The site on ClpX, the ATP-binding subunit of the Clp protease, here from Bacteroidota, posed a problem of mixed charge. Lysines on its strands and loops lay alongside helical aspartates and scattered nonpolar side chains, so an antibody Fv had to accommodate all three within one footprint.

The target sequence, possibly a single domain, was: MPVLTYLHPLDRKALRTILTEPKNALVKQYHKLFDLDGVKLKIEDEVLDYIVDTSIEYKLGARGLRSICEAIMVDAMYETPSQAKKSLVIKLDYAKKKIDKFTGILAASA

The starting Fv was: VH: QVQLVQSGAEVKKPGASVKVSCKASGYNLTDYLMHWVRQAPGQGLEWMGETFDGDSDITYNEKFKGKATMTRDTSTSTAYMELSSLRSEDTAVYYCTIEENPYSPDDYWGQGTLVTVSS VL: DIVMTQTPLSLSVTPGQPASISCRSSQSLITRRGDNMLEWYLQKPGQSPKLLIYKASNRISGVPDRFSGSGSGTDFTLKISRVEAEDVGVYYCFQDYRKPGTFGQGTKLEIK

Computed backbone of the complex, before any changes:
Amino acid sequence: MPVLTYLHPLDRKALRTILTEPKNALVKQYHKLFDLDGVKLKIEDEVLDYIVDTSIEYKLGARGLRSICEAIMVDAMYETPSQAKKSLVIKLDYAKKKIDKFTGILAASA
Amino acid sequence: QVQLVQSGAEVKKPGASVKVSCKASGYNLTDYLMHWVRQAPGQGLEWMGETFDGDSDITYNEKFKGKATMTRDTSTSTAYMELSSLRSEDTAVYYCTIEENPYSPDDYWGQGTLVTVSS
Amino acid sequence: DIVMTQTPLSLSVTPGQPASISCRSSQSLITRRGDNMLEWYLQKPGQSPKLLIYKASNRISGVPDRFSGSGSGTDFTLKISRVEAEDVGVYYCFQDYRKPGTFGQGTKLEIK
């Protein structure tokens, strides 16, 4: 298990950094996409933490961050831009609902 | 029902500062996009800026950068706009405005705060 | 900055007759999804402004159906099919799709 001891313990901090900090970070990409629709996006810190924790729990690593974000954001992009509002807040209860559906599919596939 | 109640009229001398408050009843301001708009006597509406996500996402109209400072106090559901180094040209009615519900197009405006700058 | 140009700046209308207000933006207000991010406000005498129309053509709840918005891209129109006394005030077009937000100059509607 030496590879798992060295690579698997990508700590929570490293995954959180990957999610938000690089120039092509997923969070930055979604802010830009919503801005093209005239919508200011806020993702609560608790949601970002939940995304990271889900990737760790299901052993998906950094690659899993995109799939988990898509479980939330694809629906948000279709549901929200058709409305009058010029802003959107992704709250934890919404994110959990979408992510739990995604992880339920993963568990059923196993 | 949302109600935005602004602080009362102010008379100030040139060079002074003023802090206009905008209190939202019944809602958490951090989830709403708030705009500040001014209207000089007999003139049109002018967008001053907006706040979103508390104090972490603020956009000023460049014309008012350095003049206006927008803040929020989420514990009291109150937004503030401070105007510094007042001049007679800053005489105007100042409005705050928000959307009530992320899924509703309704808007809410404060009643306006007249700031008069005279020597 | 996106310049919003309203015409006319003043309009005097006989009760029951139509009125039309034009707003032109210096840049397109169409989003990627095809929404026109243009709003119309009415400020009645002595009152705060109120939103009438959002996304160029959608009436806010409670706005009479004699008000209609149309247009796309850079050219927008607000029409009142039959002007009533309660319609008196100043009409503004507004955008904040591109910052800074900008209003048109306003169109004052009066009854003849």
């Amino acid at each position: 298990m030496p590879v798992l001891t060295y690579l698997h313990p990508l700590d929570r901090k490293a995954l959180r950094t990957i999610l938000t900090e690089p120039k092509n970070a997923l969070v930055k990409q979604y802010h830009k996409l919503f801005d093209l629709d005239g919508v200011k996006l806020k993702i609560e810190d608790e949601v970002l933490d939940y995304i990271v924790d889900t990737s760790i729990e299901y052993k998906l690593g950094a690659r899993g961050l995109r799939s988990i974000c898509e479980a939330i954001m694809v629906d948000a992009m279709y549901e929200t831009p058709s409305q009058a509002k010029k802003s959107l807040v992704i709250k934890l209860d919404y994110a959990k609902k979408k992510i739990d559906k995604f992880t339920g599919i993963l568990a059923a596939s196993a | 029902q949302v109600q935005l109640v602004q602080s009362g009229a102010e008379v100030k001398k040139p060079g002074a500062s003023v802090k206009v408050s905008c209190k939202a009843s019944g809602y958490n301001l951090t989830d709403y996009l708030m705009h500040w708009v001014r209207q000089a006597p007999g003139q049109g509406l002018e967008w001053m800026g907006e706040t979103f996500d508390g104090d972490s996402d603020i956009t000023y109209n460049e014309k008012f950068k350095g003049k206006a400072t927008m803040t929020r106090d989420t514990s009291t559901s109150t937004a503030y706009m401070e105007l510094s180094s007042l001049r007679s040209e800053d005489t105007a009615v100042y409005y705050c405005t928000i959307e009530e519900n992320p899924y509703s197009p309704d808007d809410y405006w404060g009643q306006g705060t007249l700031v008069t700058v005279s020597s | 900055d996106i310049v919003m140009t309203q015409t006319p700046l003043s309009l005097s209308v006989t009760p029951g007759q139509p009125a039309s207000i034009s707003c032109r933006s210096s840049q397109s207000l169409i989003t990627r999804r095809g929404d026109n991010m243009l709003e119309w406000y009415l400020q009645k005498p002595g009152q705060s402004p109120k939103l009438l129309i959002y996304k160029a053509s959608n009436r806010i709840s409670g706005v009479p159906d004699r008000f209609s918005g149309s247009g796309s891209g850079t050219d927008f129109t607000l029409k009142i099919s039959r002007v009533e006394a309660e319609d008196v005030g100043v009409y503004y077009c507004f955008q904040d799709y591109r910052k800074p937000g900008t209003f048109g100059q306003g169109t004052k509607l009066e009854i003849k």

All structures and binding outcomes described here were predicted by a model rather than measured. Antibody residues carry the prefix H: (heavy) or L: (light), target residues carry none, and numbering is sequential along each chain. Each step was compared with its parent, the best design up to that point.

## Step 1: H:Phe52, L:Thr31 and L:Asp96

The first step changed H:phenylalanine 52 to tryptophan, L:threonine 31 to serine and L:aspartate 96 to phenylalanine. H:Phe52 had rested against Lys40, Lys42, Ser87 and Val89, L:Thr31 had touched Asp37, and L:Asp96 had formed a salt bridge with Lys86. The variant was far inferior by the score and could not be placed reliably. Crowding or lost charge pairing may have contributed, but no change was isolated.

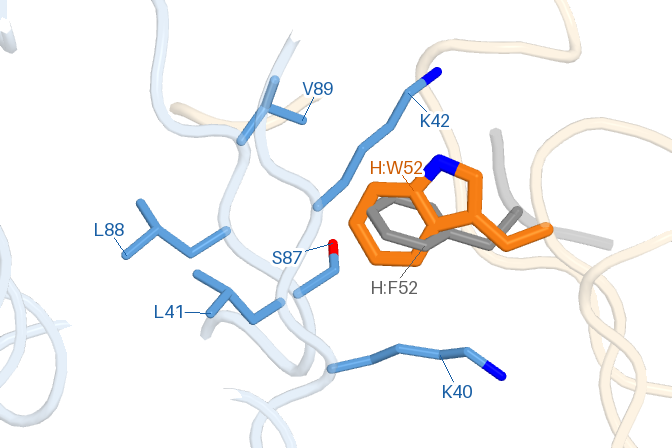
H:phenylalanine 52 to tryptophan near Lys40, Lys42, Ser87 and Val89, with the old side chain gray, the new one orange and target residues blue. Here and below, any dashes link polar atoms that lie close in one sampled model; the text goes by what most predictions agree on, which may be fewer bonds.

## Step 2: H:Pro105

Changing H:proline 105 to valine altered a residue lying against Ala84. The score was essentially unmoved, and the parent stayed. Valine kept the contact, suggesting that either small nonpolar side chain sufficed.

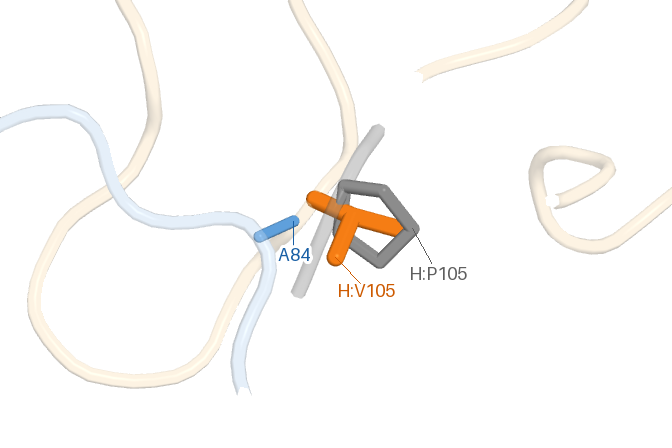
H:proline 105 to valine beside Ala84.

## Step 3: H:Asp53

The change of H:aspartate 53 to glutamate lengthened an acid paired with Lys42. It proved inferior by the score, and no dependable pose emerged. Retaining the charge was apparently not enough.

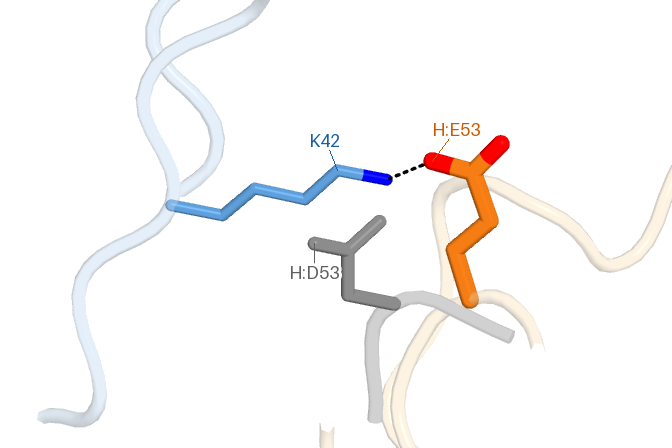
H:aspartate 53 to glutamate beside Lys42.

## Step 4: L:Ile60

Next came L:isoleucine 60 to leucine, at a CDR-L2 position without persistent target contact. Superior by the score, this variant became the parent. Leucine also stayed clear of the target, while L:Met37 gained packing against Lys86, so any benefit was presumably indirect.

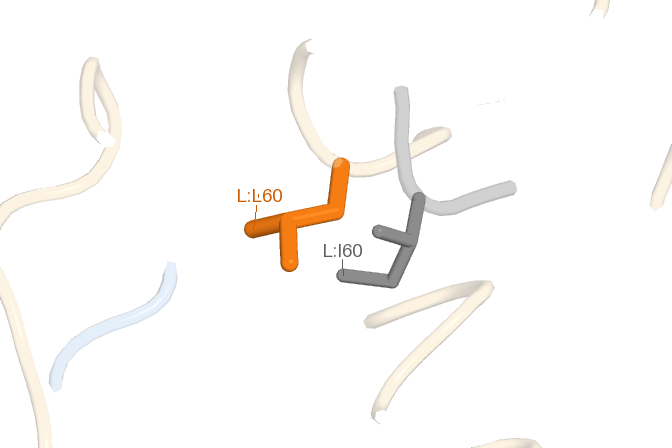
L:isoleucine 60 to leucine, with no target residue near enough to draw.

## Step 5: H:Asp53

The acid paired with Lys42 was changed again, from H:aspartate 53 to tyrosine. The result was superior by the score and was carried forward. Tyrosine lay against Lys42, Glu44 and Val89 and hydrogen-bonded to Glu44. A neutral ring with a hydroxyl probably suited this mixed patch better than either acid. Elsewhere, H:Leu33 lost its lysine contacts, L:Arg32 gained a backbone hydrogen bond with Leu36, and L:Arg98 paired with Asp35.

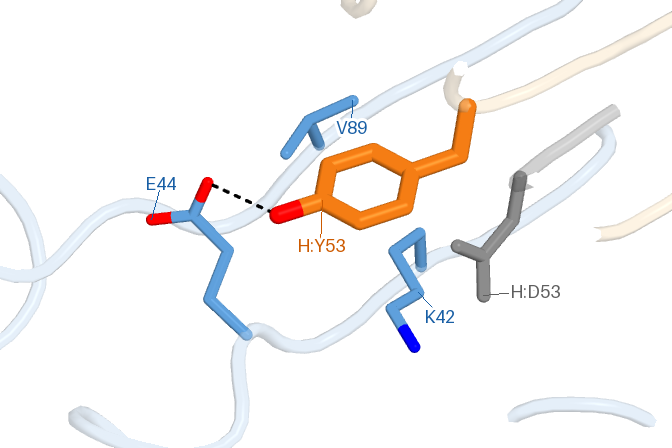
H:aspartate 53 to tyrosine among Lys42, Glu44 and Val89.

## Step 6: L:Arg98

Changing L:arginine 98 to isoleucine replaced the new partner of Asp35. The variant scored level with the parent and was not kept. Isoleucine made no lasting contact, while H:Leu33 and H:Glu50 gained packing against target lysines. The salt bridge seemed dispensable or readily offset.

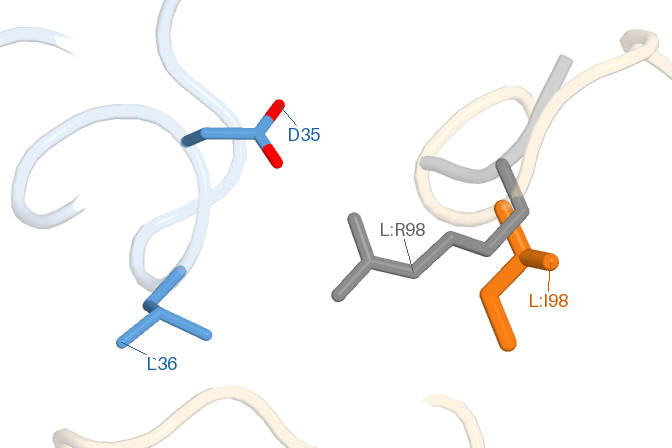
L:arginine 98 to isoleucine near Asp35 and Leu36.

## Step 7: H:Glu100, L:Glu39 and L:Asp96

This step combined H:glutamate 100 to leucine, L:glutamate 39 to lysine and L:aspartate 96 to tyrosine. H:Glu100 had grazed Ser82 and Lys85, whereas both light-chain acids had paired with Lys86. By the score the combination was far inferior, and its placement was uncertain. Removing both acids and setting a positive charge beside Lys86 was a plausible cause, though the changes were not separated.

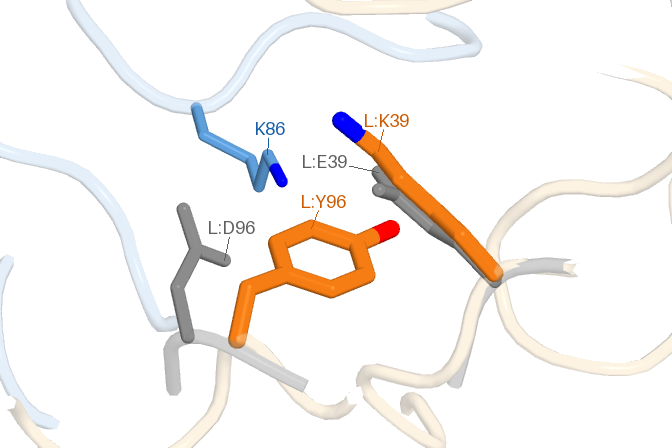
L:aspartate 96 to tyrosine and L:glutamate 39 to lysine around Lys86, overlaid on the parent's pose.

## Step 8: L:Glu39

A single change, L:glutamate 39 to phenylalanine, replaced one partner of Lys86. It was inferior by the score. The ring still met Lys86, but nonpolar contact apparently could not substitute for the salt bridge.

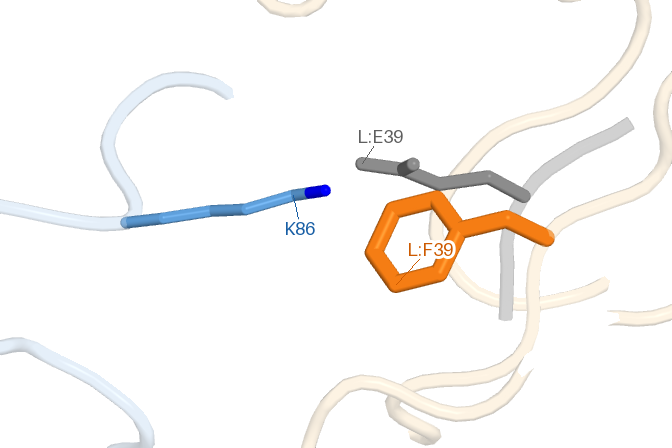
L:glutamate 39 to phenylalanine beside Lys86.

## Step 9: L:Tyr97

The change of L:tyrosine 97 to arginine affected a residue that touched Gly38 and hydrogen-bonded to the Leu36 backbone. The score placed it as inferior. Arginine only brushed Asp35 and Leu36, and the L:Arg98 salt bridge disappeared. Given step 6, losing the tyrosine contacts was the likelier cause.

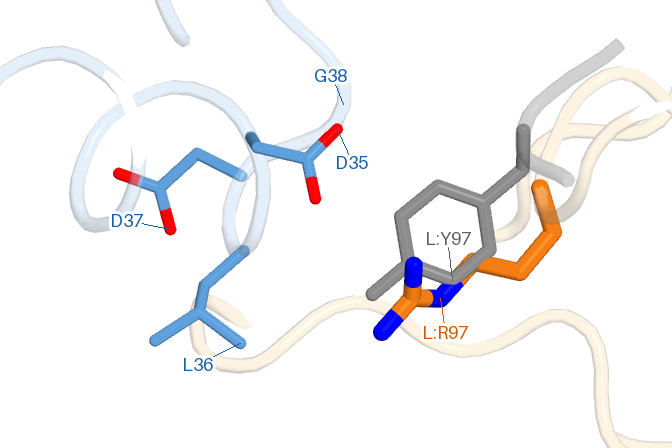
L:tyrosine 97 to arginine near Asp35, Leu36 and Gly38.

## Step 10: H:Asp31

Changing H:aspartate 31 to leucine removed an acid that touched Val89 and paired with Lys91, but also sat near the like-charged Glu44. This design was inferior by the score. Leucine scarcely reached those residues, so the lost contacts probably outweighed any relief from repulsion.

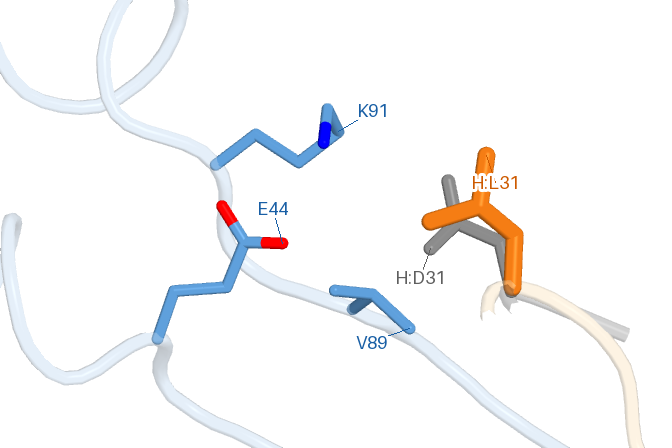
H:aspartate 31 to leucine near Glu44, Val89 and Lys91.

## Step 11: L:Tyr54

In the framework, L:tyrosine 54 to phenylalanine took the hydroxyl from a ring resting on Gln83 and Ala84. The two designs were comparable by the score, and the parent remained. Both contacts survived, implying that the hydroxyl added little.

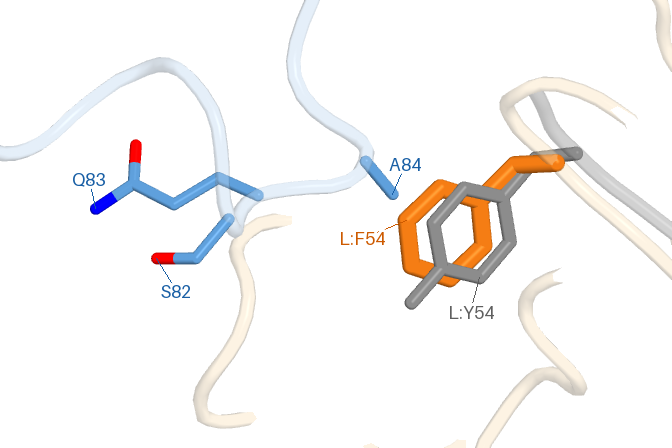
L:tyrosine 54 to phenylalanine beside Gln83 and Ala84.

## Step 12: H:Glu100, H:Pro102 and L:Lys55

Three changes came together: H:glutamate 100 to alanine, H:proline 102 to glutamate and L:lysine 55 to methionine. In the parent, H:Glu100 and L:Lys55 only skimmed the loop spanning Pro81 to Lys85, and H:Pro102 had no stable contact. The variant was superior by the score and became the parent.

None of the new side chains engaged the target firmly. Instead, H:Tyr32 and H:Asn101 packed against Lys85, and H:Glu99 formed a salt bridge with it while giving up packing against Lys86. CDR-H3 may have settled better around Lys85, but no single change could be credited.

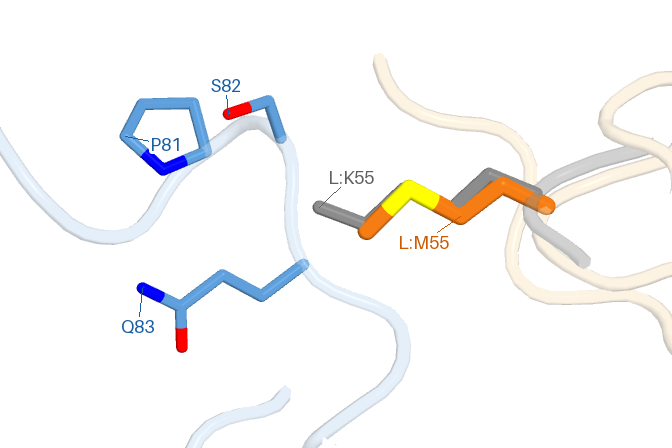
L:lysine 55 to methionine near Pro81, Ser82 and Gln83.

## Step 13: L:Thr31, L:Met37 and L:Arg98

This step changed L:threonine 31 to isoleucine, L:methionine 37 to arginine and L:arginine 98 to glycine. The old residues had contacted Asp37, Lys86 and Asp35, respectively. The outcome was far inferior by the score. Isoleucine hardly reached Asp37, glycine lost the salt bridge, and L:Arg37 hydrogen-bonded to the backbone of Asp37, Gly38 and Lys85. Those bonds apparently did not offset the losses, which included the hold of H:Tyr32 and H:Glu99 on Lys85.

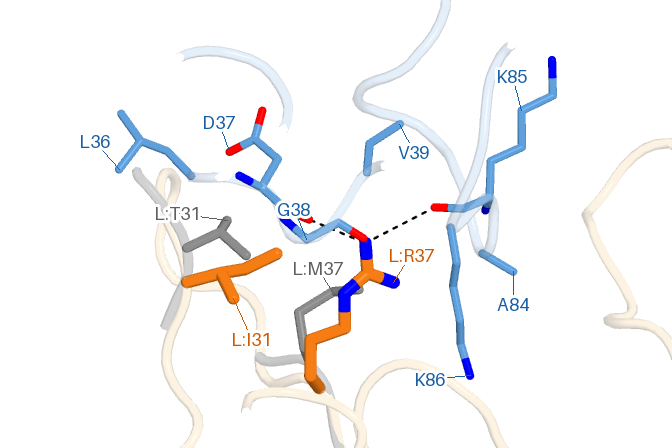
L:methionine 37 to arginine and L:threonine 31 to isoleucine near Asp37, Gly38, Lys85 and Lys86.

## Step 14: L:Thr31, L:Met37 and L:Tyr97

L:threonine 31 to isoleucine and L:methionine 37 to arginine recurred, at the contacts with Asp37 and Lys86, now with L:tyrosine 97 to glutamine, at the contact with Leu36 and Gly38. This combination too was far inferior by the score. Isoleucine touched Asp37 and arginine again reached the target backbone, but glutamine made no lasting contact. Lys85 lost the contacts gained in step 12 and paired with H:Glu102. Any of the changes could have been responsible.

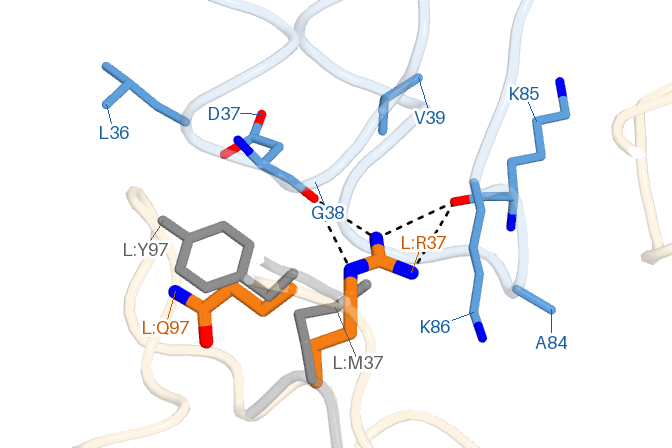
L:methionine 37 to arginine and L:tyrosine 97 to glutamine near Leu36, Asp37, Gly38, Lys85 and Lys86.

## Step 15: L:Thr31

The change of L:threonine 31 to isoleucine, against Asp37, was then made alone. It was far inferior by the score, and so might account for much of the two preceding results. Isoleucine still touched Asp37, but H:Tyr32 left Lys85 and H:Glu99 switched its salt bridge to Lys86. A larger, nonpolar group beside the carboxylate may have shifted the wider interface.

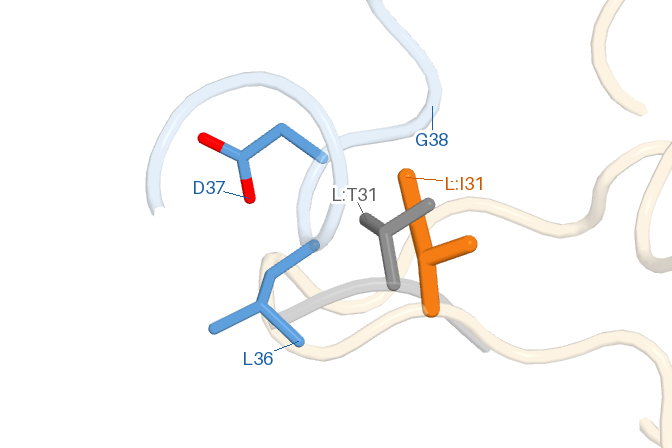
L:threonine 31 to isoleucine beside Leu36, Asp37 and Gly38.

## Step 16: H:Asn101

Changing H:asparagine 101 to threonine altered a residue lying against Lys85. The score showed no clear difference, and the parent was retained. Threonine preserved the contact, so the amide seemed unnecessary.

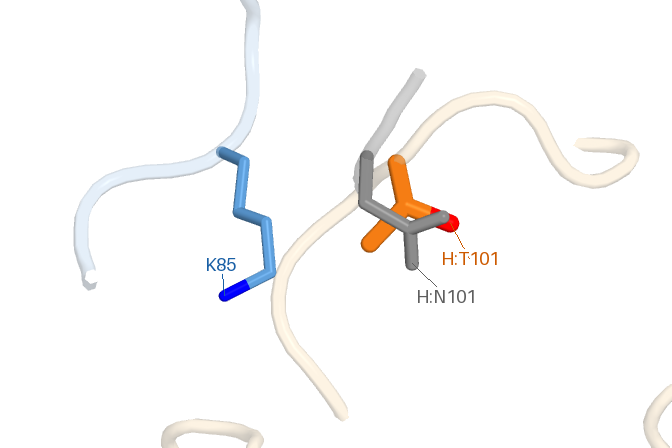
H:asparagine 101 to threonine beside Lys85.

## Step 17: L:Arg33

The change of L:arginine 33 to aspartate reversed the charge of a residue that touched Asp37 and hydrogen-bonded both to it and to the Met77 backbone. By the score the variant was far inferior, and no reliable pose was found. The short acid probably repelled Asp37 and could not reach Met77.

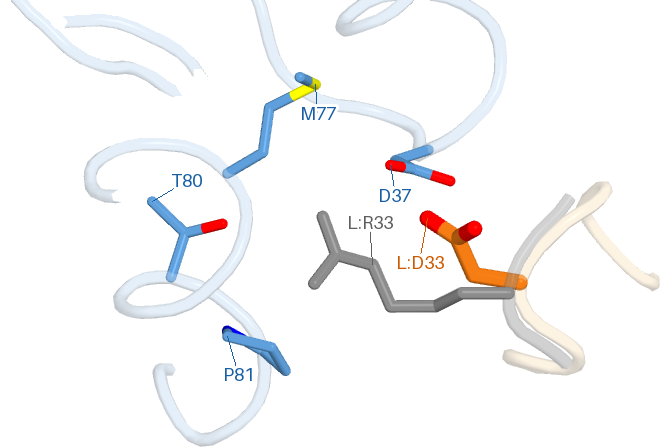
L:arginine 33 to aspartate near Asp37 and Met77, overlaid on the parent's pose.

## The resulting design and the site's preferences

The best design came from step 12. It carried H:aspartate 53 to tyrosine, H:glutamate 100 to alanine, H:proline 102 to glutamate, L:lysine 55 to methionine and L:isoleucine 60 to leucine. It was far superior to the start by the score, although its interface was predicted with only moderate confidence.

Its sequence was: VH: QVQLVQSGAEVKKPGASVKVSCKASGYNLTDYLMHWVRQAPGQGLEWMGETFYGDSDITYNEKFKGKATMTRDTSTSTAYMELSSLRSEDTAVYYCTIEANEYSPDDYWGQGTLVTVSS VL: DIVMTQTPLSLSVTPGQPASISCRSSQSLITRRGDNMLEWYLQKPGQSPKLLIYMASNRLSGVPDRFSGSGSGTDFTLKISRVEAEDVGVYYCFQDYRKPGTFGQGTKLEIK

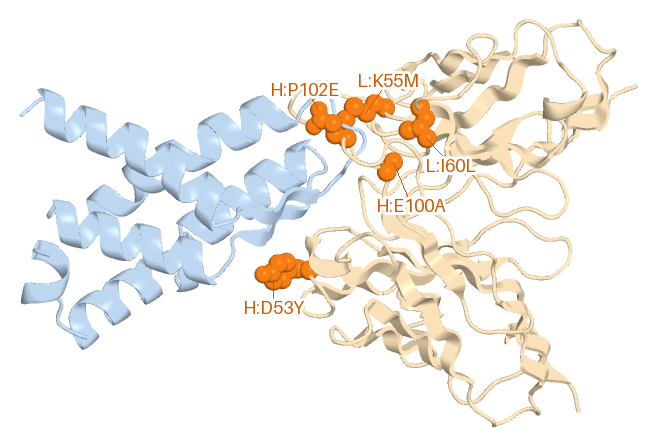
The whole final complex, with the target pale blue, the binder pale orange and side chains that differ from the start as orange spheres.

The predictions favored acids facing the target's lysines, with direct support for L:Glu39 at Lys86 and H:Asp31 at Lys91. L:Asp96 at Lys86, H:Glu99 at Lys85, and H:Glu50 and H:Asp57 at Lys40 followed that pattern but were not tested singly. The patch of Lys42, Glu44 and Val89 was the exception, where H:Tyr53, beside H:Phe52, was preferred to either acid. Around Leu36 to Gly38, the predictions favored small, polar L:Thr31, basic L:Arg33 and aromatic, hydrogen-bonding L:Tyr97.

Modest substitutions were tolerated at H:Asn101, H:Pro105 and L:Tyr54, as was loss of charge at L:Arg98. For predicted binding, the changes to avoid were nonpolar replacements for the acids at Lys86 and Lys91, removal of the ring at Gly38, and a negative charge or added nonpolar bulk beside Asp37.